# Substitutions in a minibinder against a DUF4174 protein

The target is a DUF4174 domain-containing protein from Vibrionaceae, or possibly one domain of it.

Target sequence: MCRLPLLALIAFSASVASYPAYEPSWTHRSILYFAPSEDEYVRQFLYETLTNECALKERDVVTLVMTHDGFTEPSWLKLEFDVAKLAKIYRIDEEEHTAILIGKDGEEKYRWGKETDWSFINELIDSMPMRQREMRLQGSPCSI

Starting binder, 70 residues: LKSPEEFEEMLKKMKTEDDAEIAKLLWMINLKYDAAELGVPPEKVEEMAEKARKFFEEYMKYLEENKENQ

Predicted starting complex, target first:
């Protein structure tokens, strides 16, 4: 019984597609944006992800918005996860807007408040060793 | 989409139910966005998601049952 998770994990990973990278990493970086409600700051953040789409795609960044009043973008997020539980795990004040950058290693790299400085976030990502390797291989067509 | 070696490293880090919930979140994010990028049929994506849900549910039970042995 104690070995079931290891055997199931090995079988599970064998049934998914392999990654091209040789380091233990995820294929995407993530921004988790927590807010009390679907307010003007949430709508502004979502608008800004559209206007920064090229830079985000170049850096493999996906964005997830979660509100304590039940809004999520993408919508599948609230079907799979309890927002209050995730907020507790990440130590989010439920009355504040908090954004978290998660690297391809799954680790929190930076957190900030309701307004996003996209130039700073892009520079922070570009300073990471894995991102620098990516830029050497792929170039940086959206670096303005 | 992780290799068997990458999953073994993830298991070593999943010592609590909170760790397992984070791992599940990252797995689902990468599944959904990799599938869209690769054009994986929606029914196949749901099949993979269901397998992952079941695995993480059982692993969280394993972690809870083994807290008393620590």

The target's site combines nonpolar side chains on helices (W76, L86, I89) and strands (V62, L64, I102) with loop residues W26, T27, H28 and F81. Charged E80 and K85 also belong to it. The binder meets this surface mainly with its second helix.

All structures and binding effects here are predicted by computation, not measured in a laboratory. Each mutant is built from and compared with the reference, the best design so far. Substitutions always refer to the binder.

## I22V and L26M

What happens when two nonpolar residues on helix 2 change shape?

Prediction: Computed affinity stays about the same, and the start remains the reference. The smaller valine keeps target Y90 but loses I89. Methionine stays against target W26 and trades G106 for I102 as the binder repositions.

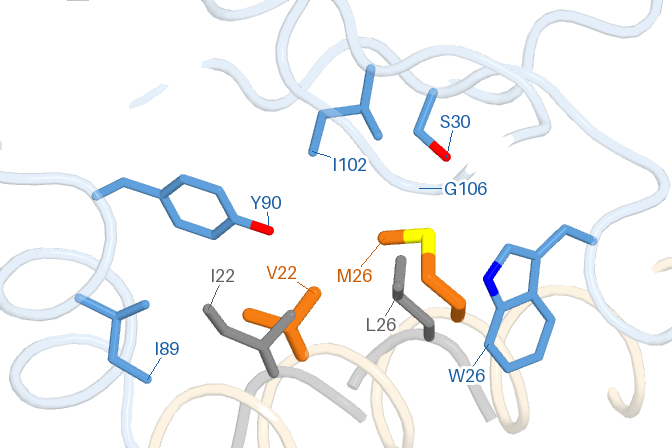
I22V and L26M near target W26, I89, Y90 and I102, with old side chains gray, new ones orange and target residues blue. In every panel, a dashed line is a polar contact in that particular model; the description keeps to bonds found in a majority of the models.

## E8D and E58K

Does it matter if a helix 1 acid shortens and a helix 3 charge reverses?

Prediction: The modelled interface is about as good, so neither substitution is kept. Although the binder moves, neither position has a lasting target contact before or after.

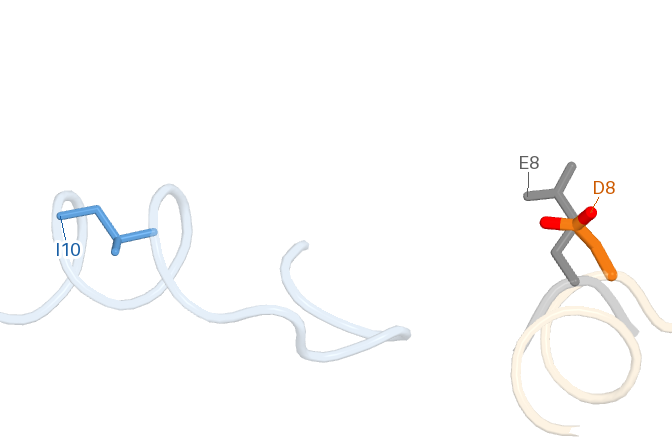
E8D with target I10.

## K2S and K51L

What follows from replacing lysines in the N-terminal loop and helix 3?

Prediction: The mutant is predicted to bind better and becomes the reference. Serine gives up the lysine's contact with target W26 and hydrogen bond to the S25 backbone, while binder L1 now reaches W26. Position 51 stays off the interface. These contacts do not explain the gain or assign it to either substitution.

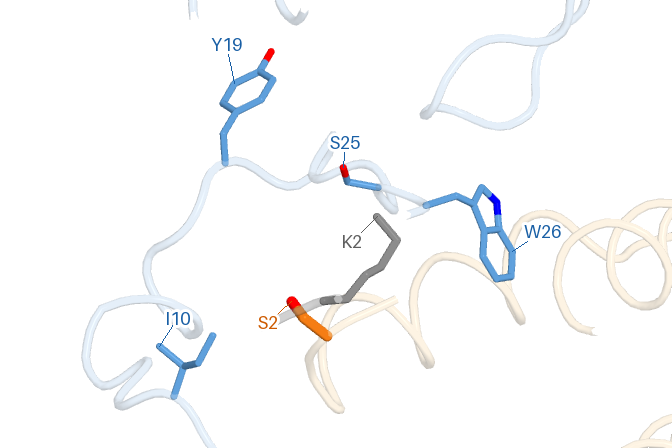
K2S with target S25 and W26.

## E5D and L25V

How do shorter side chains on helices 1 and 2 fare?

Prediction: Predicted affinity decreases, and the pair is dropped. Aspartate loses a marginal contact with target Y22. Valine still meets target F81 and L86, but may fill that space less well than leucine. The binder also shifts, separating its K13 from target E107 and its E21 from target F81.

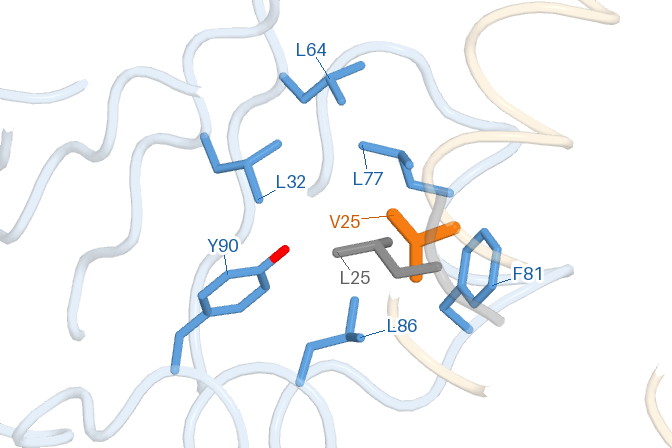
L25V among target L64, F81, L86 and Y90.

## K24L and Y33Q

What if helix 2 trades a charge for leucine and a ring for an amide?

Prediction: The modelled interface improves, making this mutant the reference. Leucine lies against target F81, as lysine did, and plausibly suits that ring better. Glutamine retains tyrosine's partners, target H28 and V62.

In the adjusted pose, binder L26 adds target I102, and binder I29 adds target V62 and W76. This nonpolar packing may outweigh the lost links from binder L1, K13 and D34 to target W26, E107 and T27, respectively. Neither substitution can be credited alone.

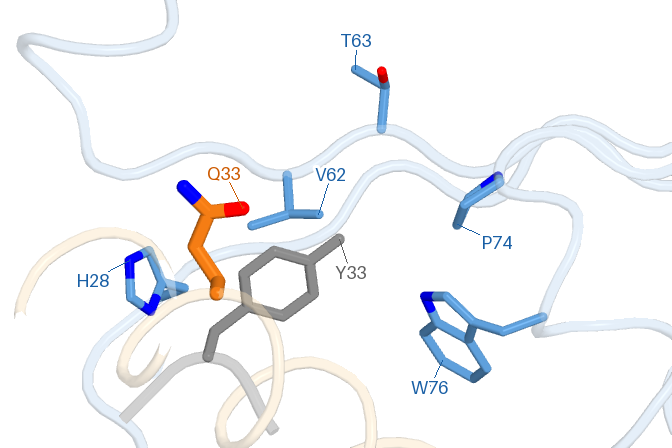
Y33Q near target H28, V62 and W76.

## W27Y and N66Q

What do a smaller ring on helix 2 and a longer amide on helix 3 do?

Prediction: The predicted effect is neutral, and the reference stands. Tyrosine rests against target W26 as tryptophan did, suggesting that either ring serves. Position 66 remains outside the interface.

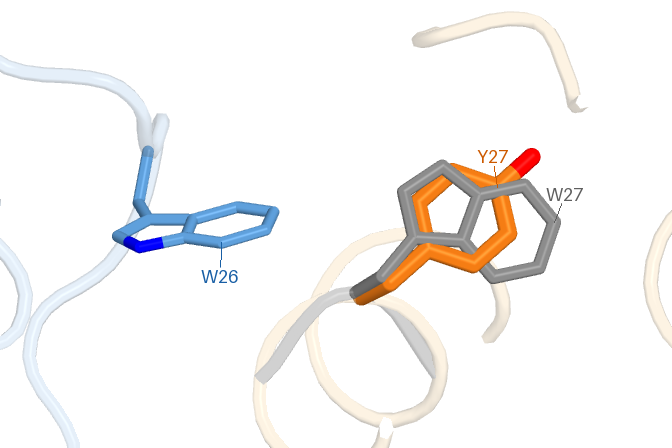
W27Y beside target W26.

## K15Y and E21D

How does a loop tyrosine combine with a shorter acid on helix 2?

Prediction: The mutant is predicted to bind far worse and is discarded. Position 15 engages the target in neither form. Aspartate keeps the salt bridge to target K85 and the I89 contact, but no longer packs along K85. Its shorter reach may drive the accompanying shift, which parts binder I22 from target Y90 and binder I29 from target W76. K15Y could also contribute.

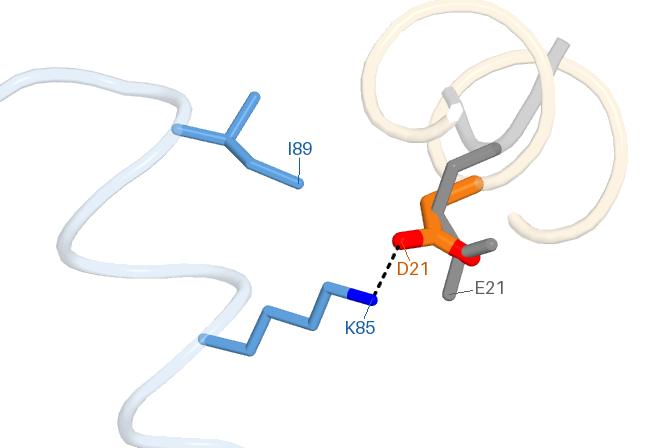
E21D with target K85 and I89, the old binder superimposed on the new pose.

## T16D and W27Y

What does tyrosine 27 do alongside a new acid in the loop?

Prediction: Predicted affinity is essentially unchanged, so the reference stays. Position 16 remains off the interface, and tyrosine again meets target W26. A new salt bridge between binder K32 and target E80 brings no evident benefit.

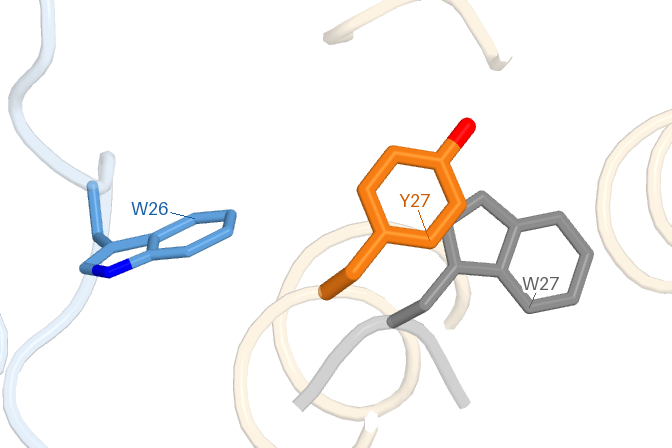
W27Y next to target W26.

## D18E and L26I

What comes of a longer acid and a differently branched side chain on helix 2?

Prediction: The pair is computed to be neutral and is not kept. Glutamate preserves the contact with target I89. Isoleucine holds target W26 and I102 but loses G106, and binder N30 loses its hydrogen bond to the target T27 backbone. Both losses appear tolerable.

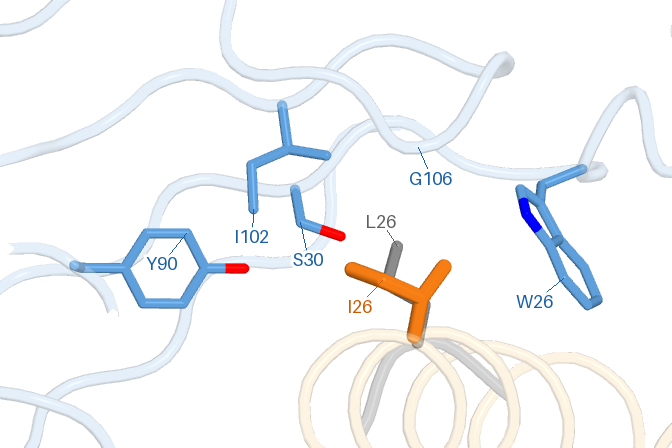
L26I among target W26, I102 and G106.

## L24A and W27Y

What happens when both of these helix 2 residues shrink?

Prediction: The predicted effect is negative, and the reference holds. Alanine still touches target F81 but offers less nonpolar surface, while tyrosine stays at target W26. The binder moves, and its D34 loses a hydrogen bond to target H28. Since W27Y appears in two neutral mutants, L24A is the likelier cause.

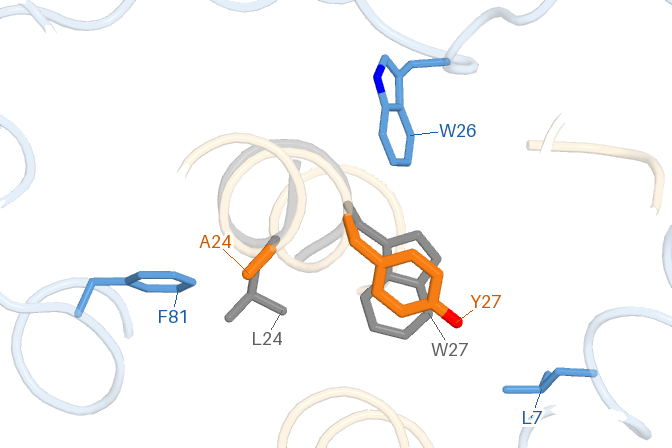
L24A and W27Y with target F81 and W26, the old binder overlaid on the new pose.

## I29Y and K32V

How does helix 2 respond to an added ring and a lysine-to-valine swap?

Prediction: The pair is computed to be strongly unfavorable and is dropped. The mutant has no reliable placement, so its contacts are unknown. In the reference, isoleucine sits among target V62, L64 and W76, where tyrosine may be too bulky. Valine may also fail to replace lysine's long chain against target W76.

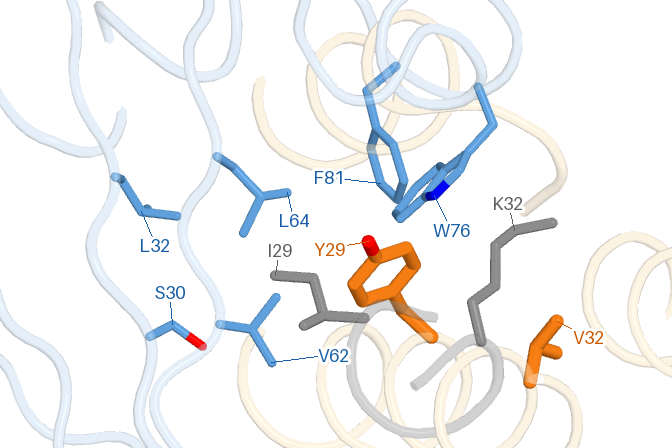
I29Y and K32V near target V62, L64 and W76, the mutant superimposed on the reference pose.

## M14K and I29M

What if methionine leaves the loop and appears on helix 2?

Prediction: The modelled interface neither improves nor deteriorates appreciably, leaving the reference in place. Position 14 stays off the interface. Methionine 29 keeps target V62, L64 and W76 and adds S30, suggesting that a flexible nonpolar chain fits. Binder D34 loses its hydrogen bond to target H28.

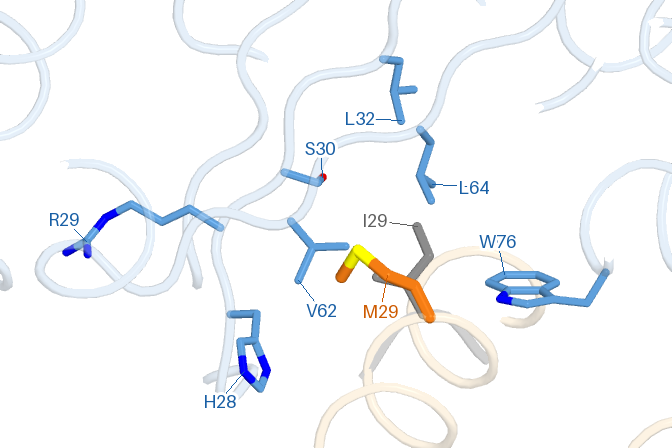
I29M among target S30, V62, L64 and W76.

## D18Q and E37I

What is the effect of removing two negative charges from helix 2?

Prediction: Computed binding is comparable, and neither substitution is carried forward. Glutamine still meets target I89, so charge seems dispensable there. Isoleucine cannot make glutamate's hydrogen bond to target H28 and only grazes it. Binder N30 also exchanges a hydrogen bond to that histidine for packing.

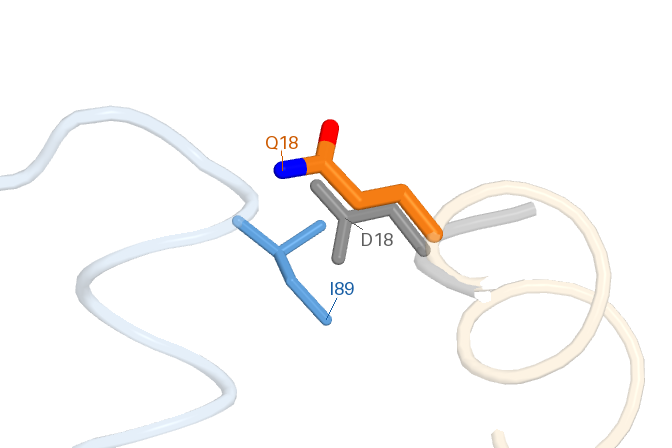
D18Q beside target I89.

## A23V and L26I

How do two beta-branched residues fare on helix 2?

Prediction: The modelled interface deteriorates, so the reference stays. Valine loses alanine's faint contact with target W26, and isoleucine keeps target W26 and G106 but loses I102. The displaced binder gains links from its K13 to target D105 and E107, which evidently do not compensate. L26I is neutral alongside D18E, so suspicion falls on the added bulk at 23.

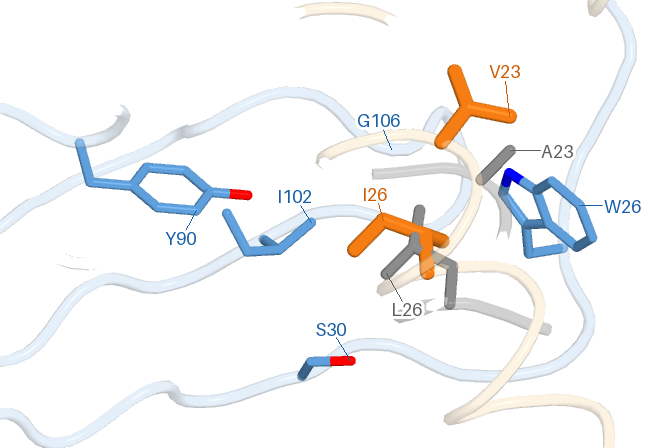
A23V and L26I near target W26, I102 and G106.

## E21G and L24A

What follows from cutting two helix 2 residues down to glycine and alanine?

Prediction: Predicted affinity decreases sharply, and the mutant is discarded. Glycine loses both the salt bridge and the packing with target K85, only brushes I89, and may weaken the helix. Alanine remains at target F81 as the binder shifts. The decline exceeds that of L24A with W27Y, suggesting an additional cost from E21G.

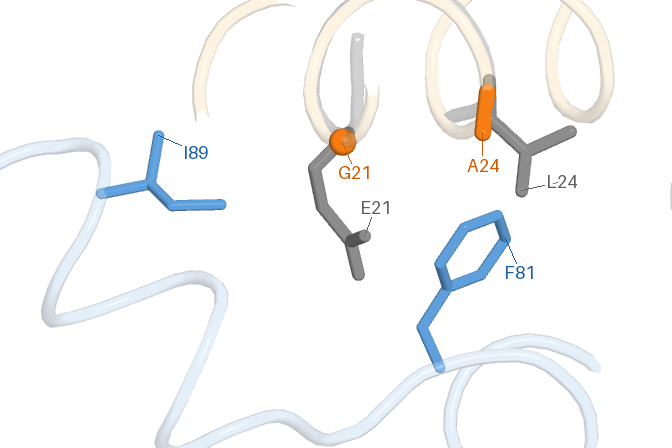
E21G and L24A with target F81 and I89, the old binder overlaid on the new pose.

## I22V and A23K

What happens when one helix 2 residue shrinks and its neighbor grows?

Prediction: The predicted effect is strongly negative, and the reference stands. Valine again keeps target Y90 and loses I89. Lysine, like alanine, only skims target W26, yet the binder repositions. I22V is neutral alongside L26M in the starting design, so a long, charged residue at 23 is the likelier problem.

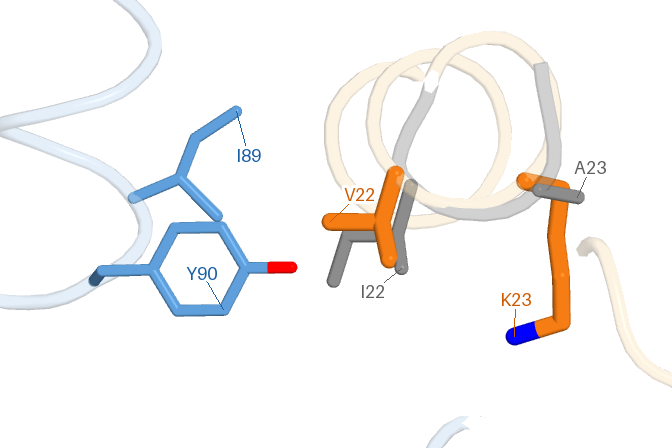
I22V and A23K with target I89 and Y90, the old binder superimposed on the new pose.

## The final design

The best design carries K2S, K51L, K24L and Y33Q. It is predicted to bind far better than the start, with a confidently modelled interface.

Final sequence: LSSPEEFEEMLKKMKTEDDAEIALLLWMINLKQDAAELGVPPEKVEEMAELARKFFEEYMKYLEENKENQ

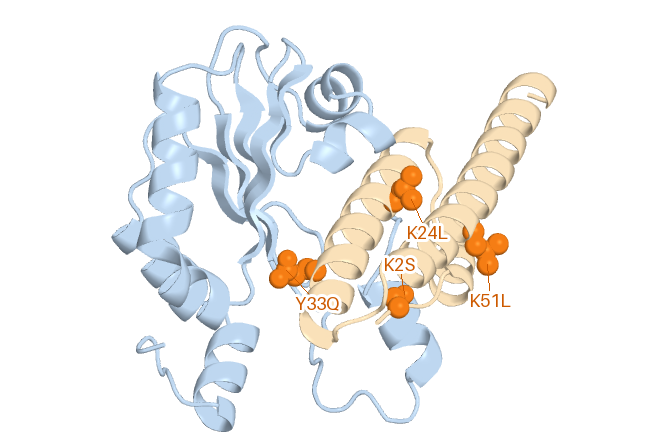
The final complex, with the target pale blue, the binder pale orange and side chains differing from the start as orange spheres.

## What this target wants

The predictions favor a nonpolar face on binder helix 2. Its L24, L25 and M28 surround target F81, while its I22 meets target I89 and Y90. Binder position 29 accepts isoleucine or methionine against target V62, L64 and W76. Beside target W26, binder position 26 takes leucine, methionine or isoleucine, and 27 takes tryptophan or tyrosine.

Polar contacts flank this face. Glutamate appears preferred at binder position 21, where it both pairs with and lies along target K85. Binder N30 and D34 hydrogen-bond to target T27 and H28, binder Q33 rests against target H28 and V62, and binder R53 pairs with target E80. Binder positions 18 and 37 seem more forgiving.

The modelled results argue against shortening binder positions 21, 24 or 25, enlarging A23, or combining I29Y with K32V. Because every substitution comes paired with another, these preferences remain inferences.